The target was the PqqA binding protein of Alphaproteobacteria.

Target sequence: MTAIAAVDTVPAFNRGFRLRHDPVRQAWVVLAPERLFLLDEPAVEILKLVDGVRSVPAIVDALAIRYDAPREAIAADVEAMLRDLADKGAIRL

Starting nanobody, numbered sequentially rather than by an antibody scheme: QLQLVESGGGLVQAGGSMRLSCAASRNIGTWSVGWHRQAPGKQRELVAKILLAFPSYADSVKGRFTISRDNTKNTVYLQMNSLKVEDTAVYYCAAEEQFDNEVYWGQGTQVTVSS

Predicted complex (target, then binder):
Amino acid sequence: MTAIAAVDTVPAFNRGFRLRHDPVRQAWVVLAPERLFLLDEPAVEILKLVDGVRSVPAIVDALAIRYDAPREAIAADVEAMLRDLADKGAIRL
Amino acid sequence: QLQLVESGGGLVQAGGSMRLSCAASRNIGTWSVGWHRQAPGKQRELVAKILLAFPSYADSVKGRFTISRDNTKNTVYLQMNSLKVEDTAVYYCAAEEQFDNEVYWGQGTQVTVSS
């Protein structure tokens, strides 16, 4: 399994998927065409940086400022989460 | 299907340490995995959980317990230090895939802290 951290990869949500704060649930959710998904806080923080403008390295850099973990571990985690969500059709890479 | 098997429980003296393991039957590296506990006559409560490299803890165990994962072994650990009698409970491992929200549970492992 190869982690791909291409400098020109810019993730974005696919049509019909959005990250939104739900005031009734007091939580961030991903809205999908026919349902919504609750996410744990770290997934929310990664997805807040998926804006169709930031490259994967830029997302990793922003998280590395915030979290007290080695940049390499953050990069591996971000890439794994984004790949998983791309495989599920929520985002494009 | 996912199977979770907890181990590492037993009897320990107050002030002691113990490490619980939760072995998954397949890769859960992108899943949220947590430890819950249930003392006799009480509600099951979340103790700690981890998503990727990011742990979180209940206030009652913060600073004493550490959750970690080893994705090469599909295993999540709970290191419990400075144990108190109040920590006595059955500890359950639970795993949830982020875009599925179905929770899978293990059968539990007993932790008994004696004074």

Every binding outcome here came from a prediction of the interface, and the structures too were computed, not measured.

The first mutant carried L52K, in CDR2 of the nanobody, where Leu52 lay against Asp77 and Met81 on a target helix. The mutation was predicted to impair binding severely, and the starting design remained the running best. No reliable pose was obtained. Lysine could in principle have paired with Asp77, but the loss of a nonpolar partner for Met81 probably mattered more.

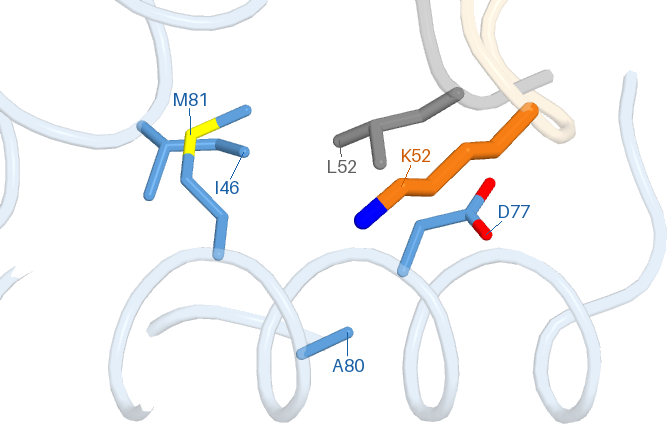
L52K beside target Ile46, Asp77, Ala80 and Met81, with the old side chain in gray, the new one in orange and the target's residues in blue. These views use one predicted model apiece and draw its polar contacts as dashes; the text follows the consensus of the predictions, so the two can differ.

The mutation L51V shortened the neighboring CDR2 leucine, which touched the target's Asp40, Pro42 and Ala43. This mutant underperformed in silico and could not be placed on the target with confidence. Valine is also nonpolar, but it branches closer to the backbone and may have failed to reach the surface that leucine covered.

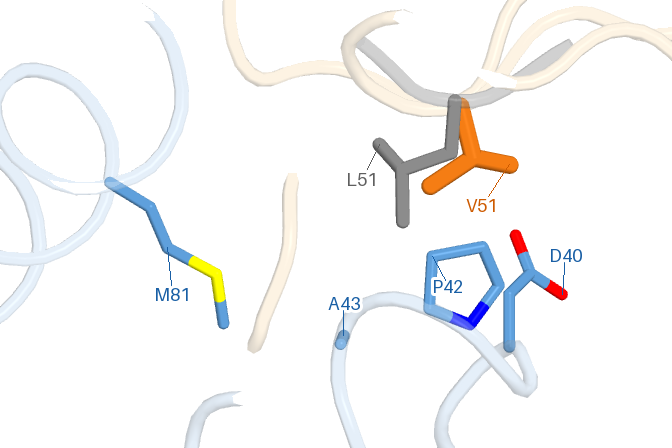
L51V with target Asp40, Pro42, Ala43 and Met81.

With L52E, an acid replaced the leucine that rested on target Asp77 and Met81. Predicted binding was greatly impaired, and the pose was uncertain. Repulsion from Asp77 may have contributed, but since both signs of charge fared badly, the simpler inference was that this patch favored a hydrophobic side chain.

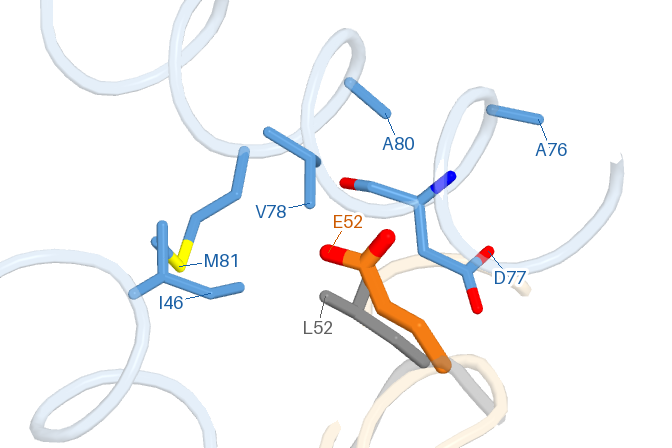
L52E among target residues including Ile46, Asp77, Ala80 and Met81.

In CDR1, S32Y exchanged a serine that was hydrogen-bonded to Asp40, in a target loop, for tyrosine. The mutant underperformed the running best in silico and gave no dependable structure of the complex. Tyrosine retains a hydroxyl but carries it at the far end of a ring, probably too far out to make the same bond.

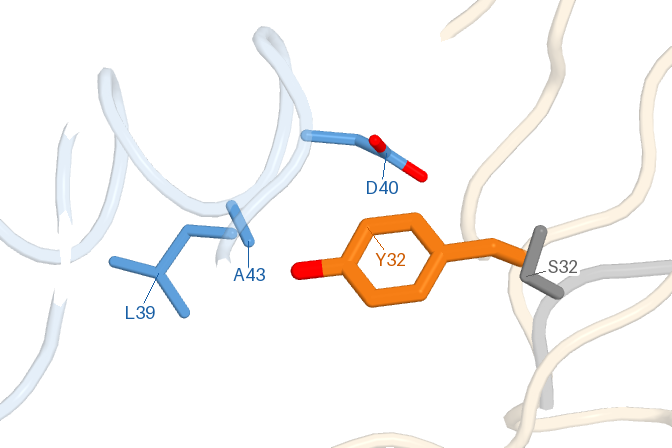
S32Y near target Leu39, Asp40 and Ala43.

The mutation T30S removed a methyl group from the nanobody's Thr30, a CDR1 residue in contact with target Ala80. It was predicted to impair binding. The new contacts could not be established, but because serine keeps the hydroxyl, the result suggested that the methyl provided useful packing against the helix.

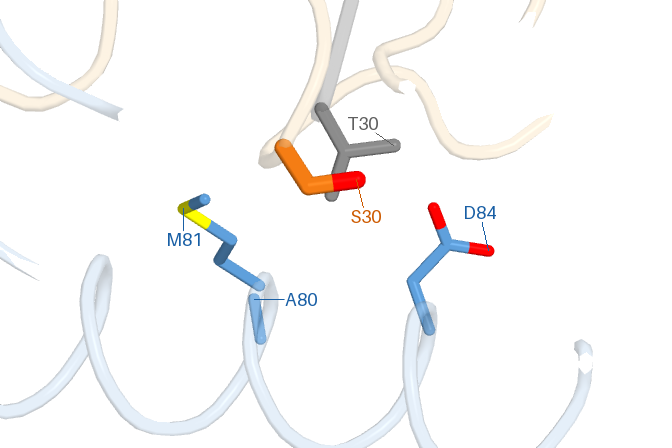
T30S alongside target Ala80, Met81 and Asp84.

In CDR3, Gln98 formed a hydrogen bond to the backbone of target Asp40, and Q98K put a lysine in its place. In silico the mutant underperformed, with no well-defined pose. A glutamine amide can both donate and accept hydrogen bonds, whereas lysine can only donate and is costly to remove from water. Either difference could have counted against it.

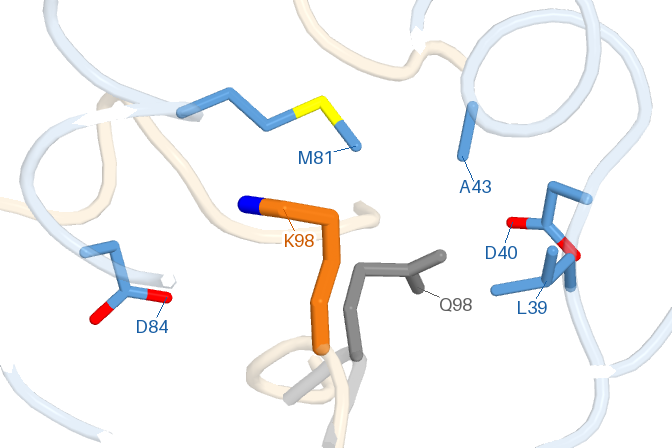
Q98K with target Leu39, Asp40, Ala43, Met81 and Asp84.

Further along CDR3, N101E replaced an asparagine that was hydrogen-bonded to the backbone of target Leu38. Predicted binding was essentially unchanged, so the starting design stayed the running best. Glu101 only grazed the target's Arg35 and Leu36, forming no salt bridge, and the nanobody's Gln98 lost its bond to the Asp40 backbone. The acid had come near a possible partner, apparently without the geometry to use it.

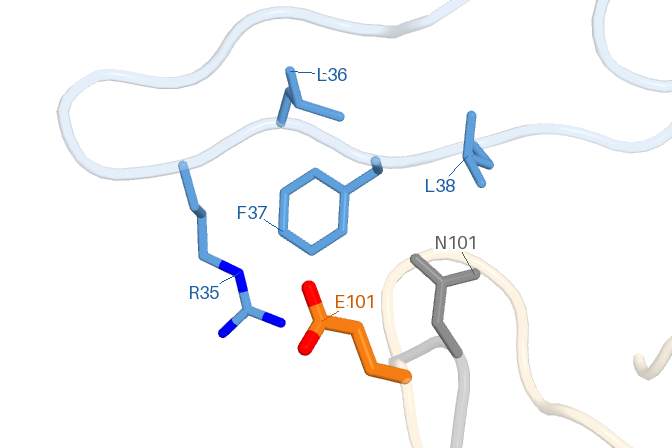
N101E beside target Arg35, Leu36, Phe37 and Leu38.

The mutation F99M substituted a flexible thioether chain for an aromatic ring in CDR3. Phe99 had occupied a hydrophobic patch formed by target Val30, Phe37, Leu39, Leu85 and Ala90. The mutant outperformed the starting design in silico and became the running best. Met99 kept Val30, Phe37, Leu39 and Leu85 as partners and touched Lys88 instead of Ala90. Elsewhere, the nanobody's Thr30 gained contact with target Asp84, and its Gln98 with target Met81. Methionine may have conformed to the patch more easily than a rigid ring, allowing the nearby loops to settle against the helix.

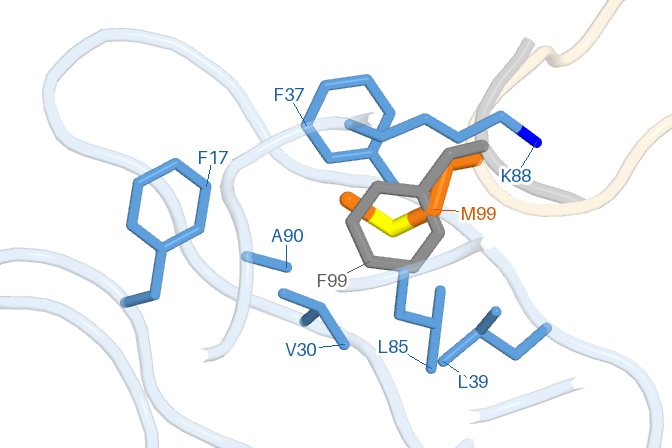
F99M amid target Phe17, Val30, Phe37, Leu39, Leu85, Lys88 and Ala90.

On that background, N101D turned the amide of Asn101 into a carboxylate of nearly the same shape. The asparagine by then made only glancing contact with target Leu36, Phe37 and Leu38. The mutation was predicted to improve binding and was carried forward with F99M. Asp101 formed a salt bridge with Arg35 on a target strand. The nanobody's Leu51 also gained packing against target Asp40, and Gln98 against Asp40 and Ala43, while Met99 lost touch with Lys88. The shorter acid seemed to position its charge better than glutamate had, although the two were tested on different backgrounds.

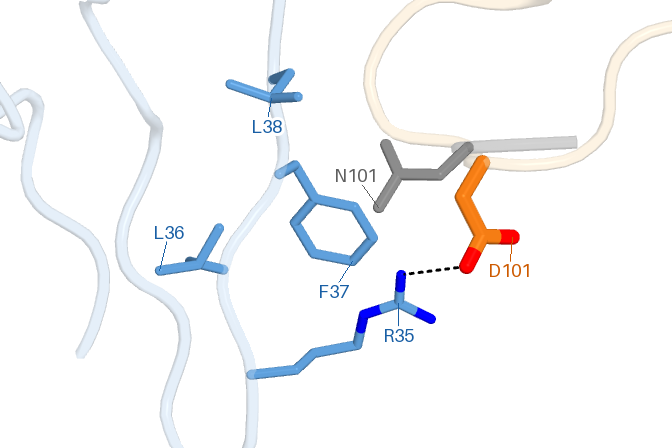
N101D with target Arg35, Leu36, Phe37 and Leu38.

Back in CDR2, F54V placed a small branched side chain where Phe54 had leaned on target Pro42 and Tyr67. This mutant outperformed the running best in silico and succeeded it, adding F54V to F99M and N101D. Val54 touched the same target residues, so the contacts did not explain the gain, though they showed that a ring was not needed to reach this surface.

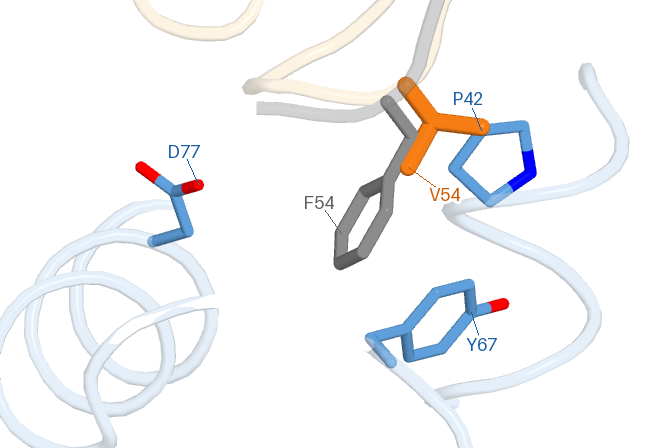
F54V near target Pro42, Tyr67 and Asp77.

The mutation D101Y replaced the CDR3 aspartate that paired with target Arg35. It was predicted to impair binding, and Asp101 was retained. Tyr101 made a hydrogen bond to the backbone of target Leu36 and lay against Phe37, but the salt bridge was gone. The new contacts were apparently worth less than the charge pair.

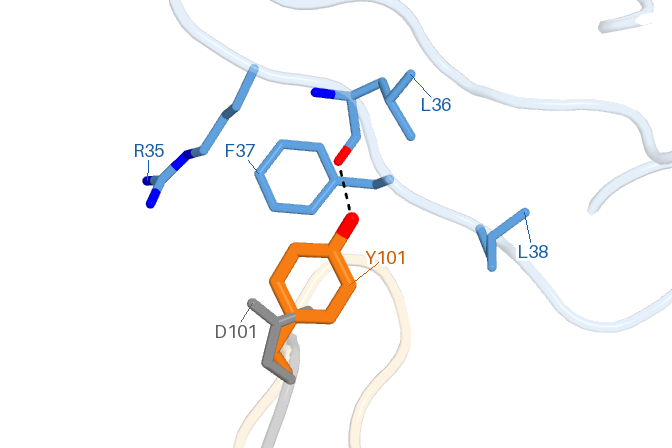
D101Y alongside target Arg35, Leu36, Phe37 and Leu38.

Glu97 in CDR3 had mixed surroundings, forming a salt bridge with target Lys88 while lying close to the like charge of Asp84. The mutation E97Y made it neutral and aromatic. The mutant underperformed by a wide margin in silico, and no trustworthy pose emerged. Any relief from repulsion was probably outweighed by the loss of the salt bridge or by the difficulty of fitting a ring there.

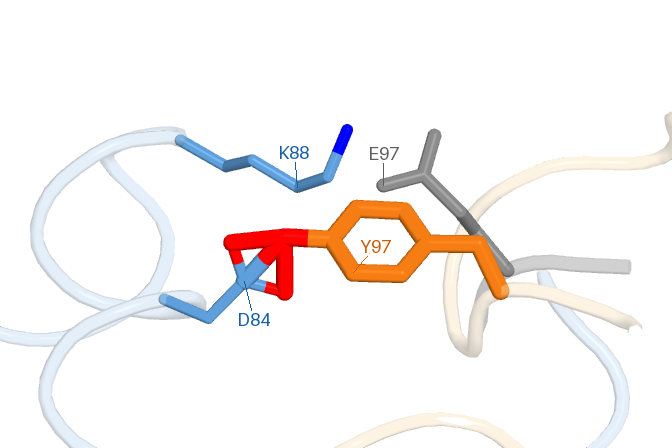
E97Y with target Asp84 and Lys88.

With M99L, a branched side chain replaced the CDR3 methionine, which in the running best contacted target Phe17, Val30, Phe37, Leu39, Leu85 and Ala90. The two designs performed about equally in silico, and Met99 was kept. Leu99 held on to Val30, Phe37 and Leu85 but not the others. A nonpolar side chain of similar volume thus appeared adequate even without the full reach of methionine.

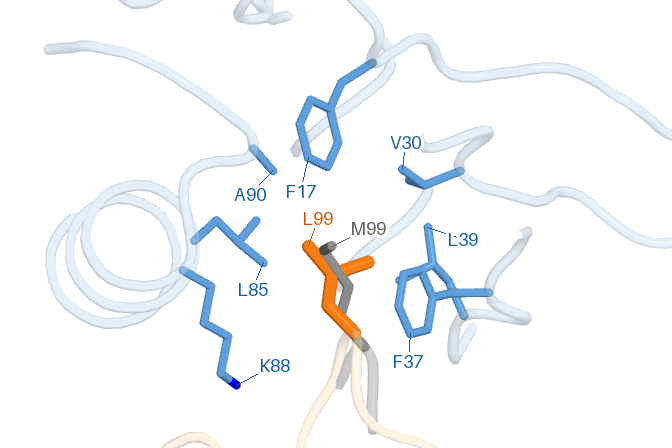
M99L among target residues including Phe17, Val30, Phe37, Leu39 and Leu85.

The mutation K49W put tryptophan in place of the CDR2 lysine that formed a salt bridge with target Asp40. A large impairment of binding was predicted, and the mutant's position on the target was unresolved. Tryptophan could not supply the positive charge, and its bulk may also have disturbed the nanobody's Ser32, Leu51 and Gln98, which converged on the same aspartate.

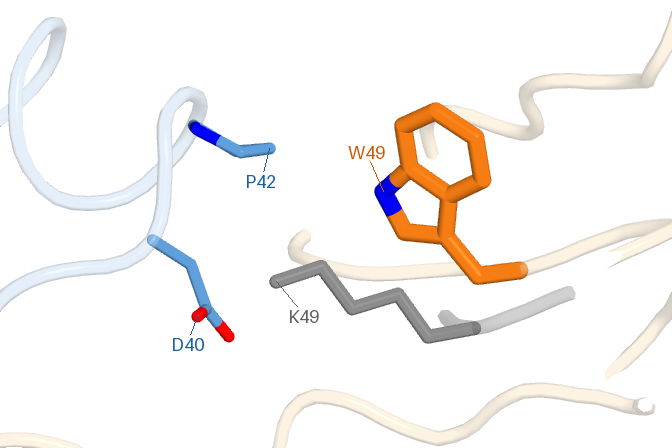
K49W beside target Asp40 and Pro42.

In the L51F mutant, a ring replaced the CDR2 leucine that by then touched target Asp40, Pro42, Ala43 and Met81. This design badly underperformed the running best in silico. Phe51 kept all those partners, but other nanobody residues changed theirs. Thr30 lost contact with Met81, and Gln98 lost its packing against Ala43 and Met81 while gaining a hydrogen bond to Asp40. The ring may have crowded its neighbors away from the target helices. Taken with L51V, this suggested a space closely matched to leucine.

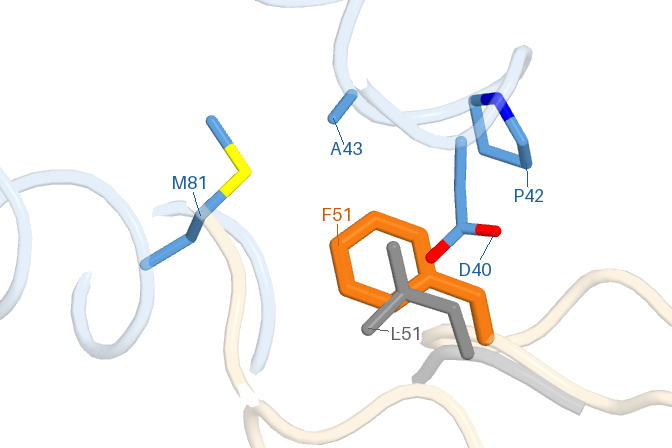
L51F with target Asp40, Pro42, Ala43 and Met81.

The mutation M99V shortened the CDR3 side chain that lay among target Phe17, Val30, Phe37, Leu39, Leu85 and Ala90. It was predicted to impair binding strongly. Val99 touched only Val30, Phe37 and Leu85, and the nanobody's Thr30 lost contact with target Met81 and Asp84. Leucine had made do with the same partners at no clear cost, so their identity alone could not account for the result. The smaller valine probably filled the patch less well, with effects that extended to CDR1.

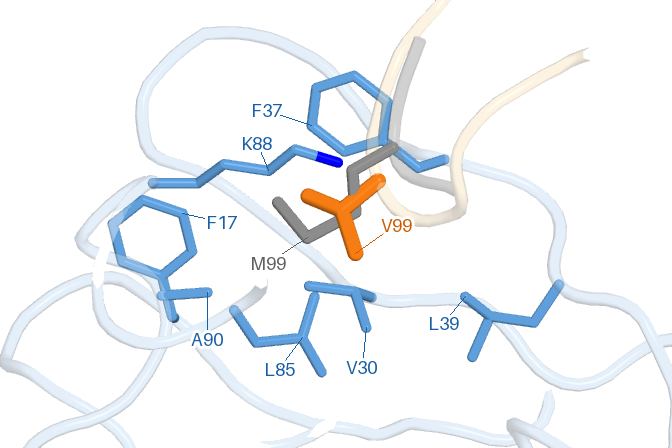
M99V amid target residues including Val30, Phe37, Leu39, Leu85 and Ala90.

The mutation Q98Y introduced tyrosine at the adjacent CDR3 position. In the running best, Gln98 was hydrogen-bonded to the backbone of target Asp40, fitted against Asp40, Ala43 and Met81, and bonded to Lys88 through its own backbone. In silico the mutant underperformed heavily, yielding no credible pose. As with lysine earlier, the likely difficulty was that the replacement could not reproduce both the fit and the hydrogen bonding of a slender, neutral amide.

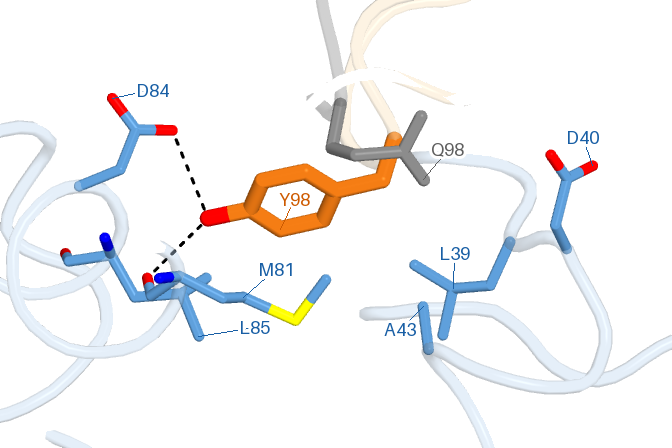
Q98Y near target Leu39, Asp40, Ala43, Met81, Asp84 and Leu85.

With V54I, one carbon was added to the CDR2 valine that rested on target Pro42 and Tyr67. The mutation was predicted to impair binding severely and was not kept. Ile54 touched the same residues, while the nanobody's Lys49 gained packing against target Asp40 and its Met99 lost contact with target Ala90. These small shifts did not explain so large an effect. Side-chain shape may have mattered, since size alone was a poor guide at a position that had earlier accommodated phenylalanine.

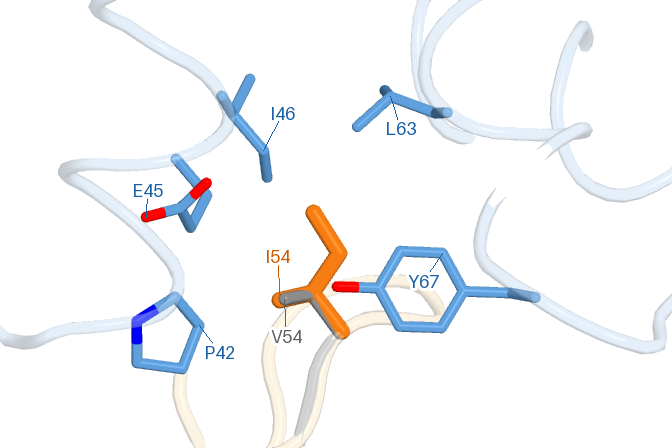
V54I, with the old binder laid onto the new pose, beside target Pro42, Glu45, Ile46, Leu63 and Tyr67.

The best design overall carried F54V, F99M and N101D. It far outperformed the starting nanobody in silico, and its interface was predicted with confidence.

Its sequence was: QLQLVESGGGLVQAGGSMRLSCAASRNIGTWSVGWHRQAPGKQRELVAKILLAVPSYADSVKGRFTISRDNTKNTVYLQMNSLKVEDTAVYYCAAEEQMDDEVYWGQGTQVTVSS

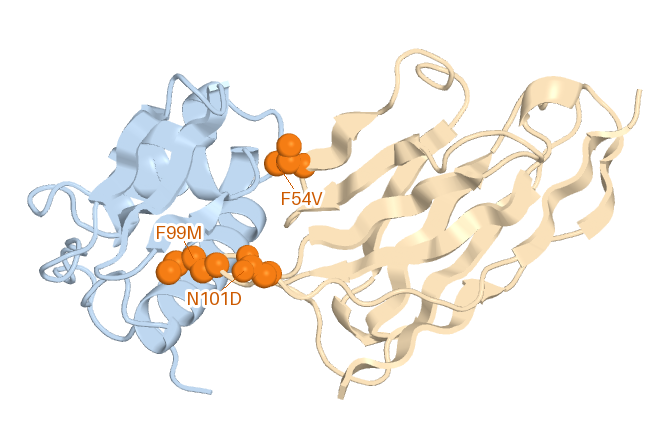
The whole final complex, with the target in pale blue, the nanobody in pale orange and the side chains changed by F54V, F99M and N101D as orange spheres.

The predictions favored a binder that combined charge pairing with closely fitted aliphatic side chains. The nanobody's Lys49 paired with target Asp40, its Glu97 with Lys88 and its Asp101 with Arg35, and an aromatic replacement for any of them was predicted to impair binding. Target Asp40 also received hydrogen bonds from the small Ser32 and, at its backbone, from the neutral Gln98, each of which was preferred to the larger or charged alternatives tried.

For nonpolar packing, the predictions favored methionine or leucine at binder position 99, against target Val30, Phe37 and Leu85, over phenylalanine and especially valine. They also favored leucine at 51 against Pro42 and Ala43, leucine at 52 against Met81, valine at 54 against Pro42 and Tyr67, and threonine at 30 against Ala80. The changes to avoid were a charge of either sign at binder position 52, rings at 32, 51 and 98, and the seemingly conservative T30S, L51V and V54I, in each of which a single carbon was enough to impair predicted binding.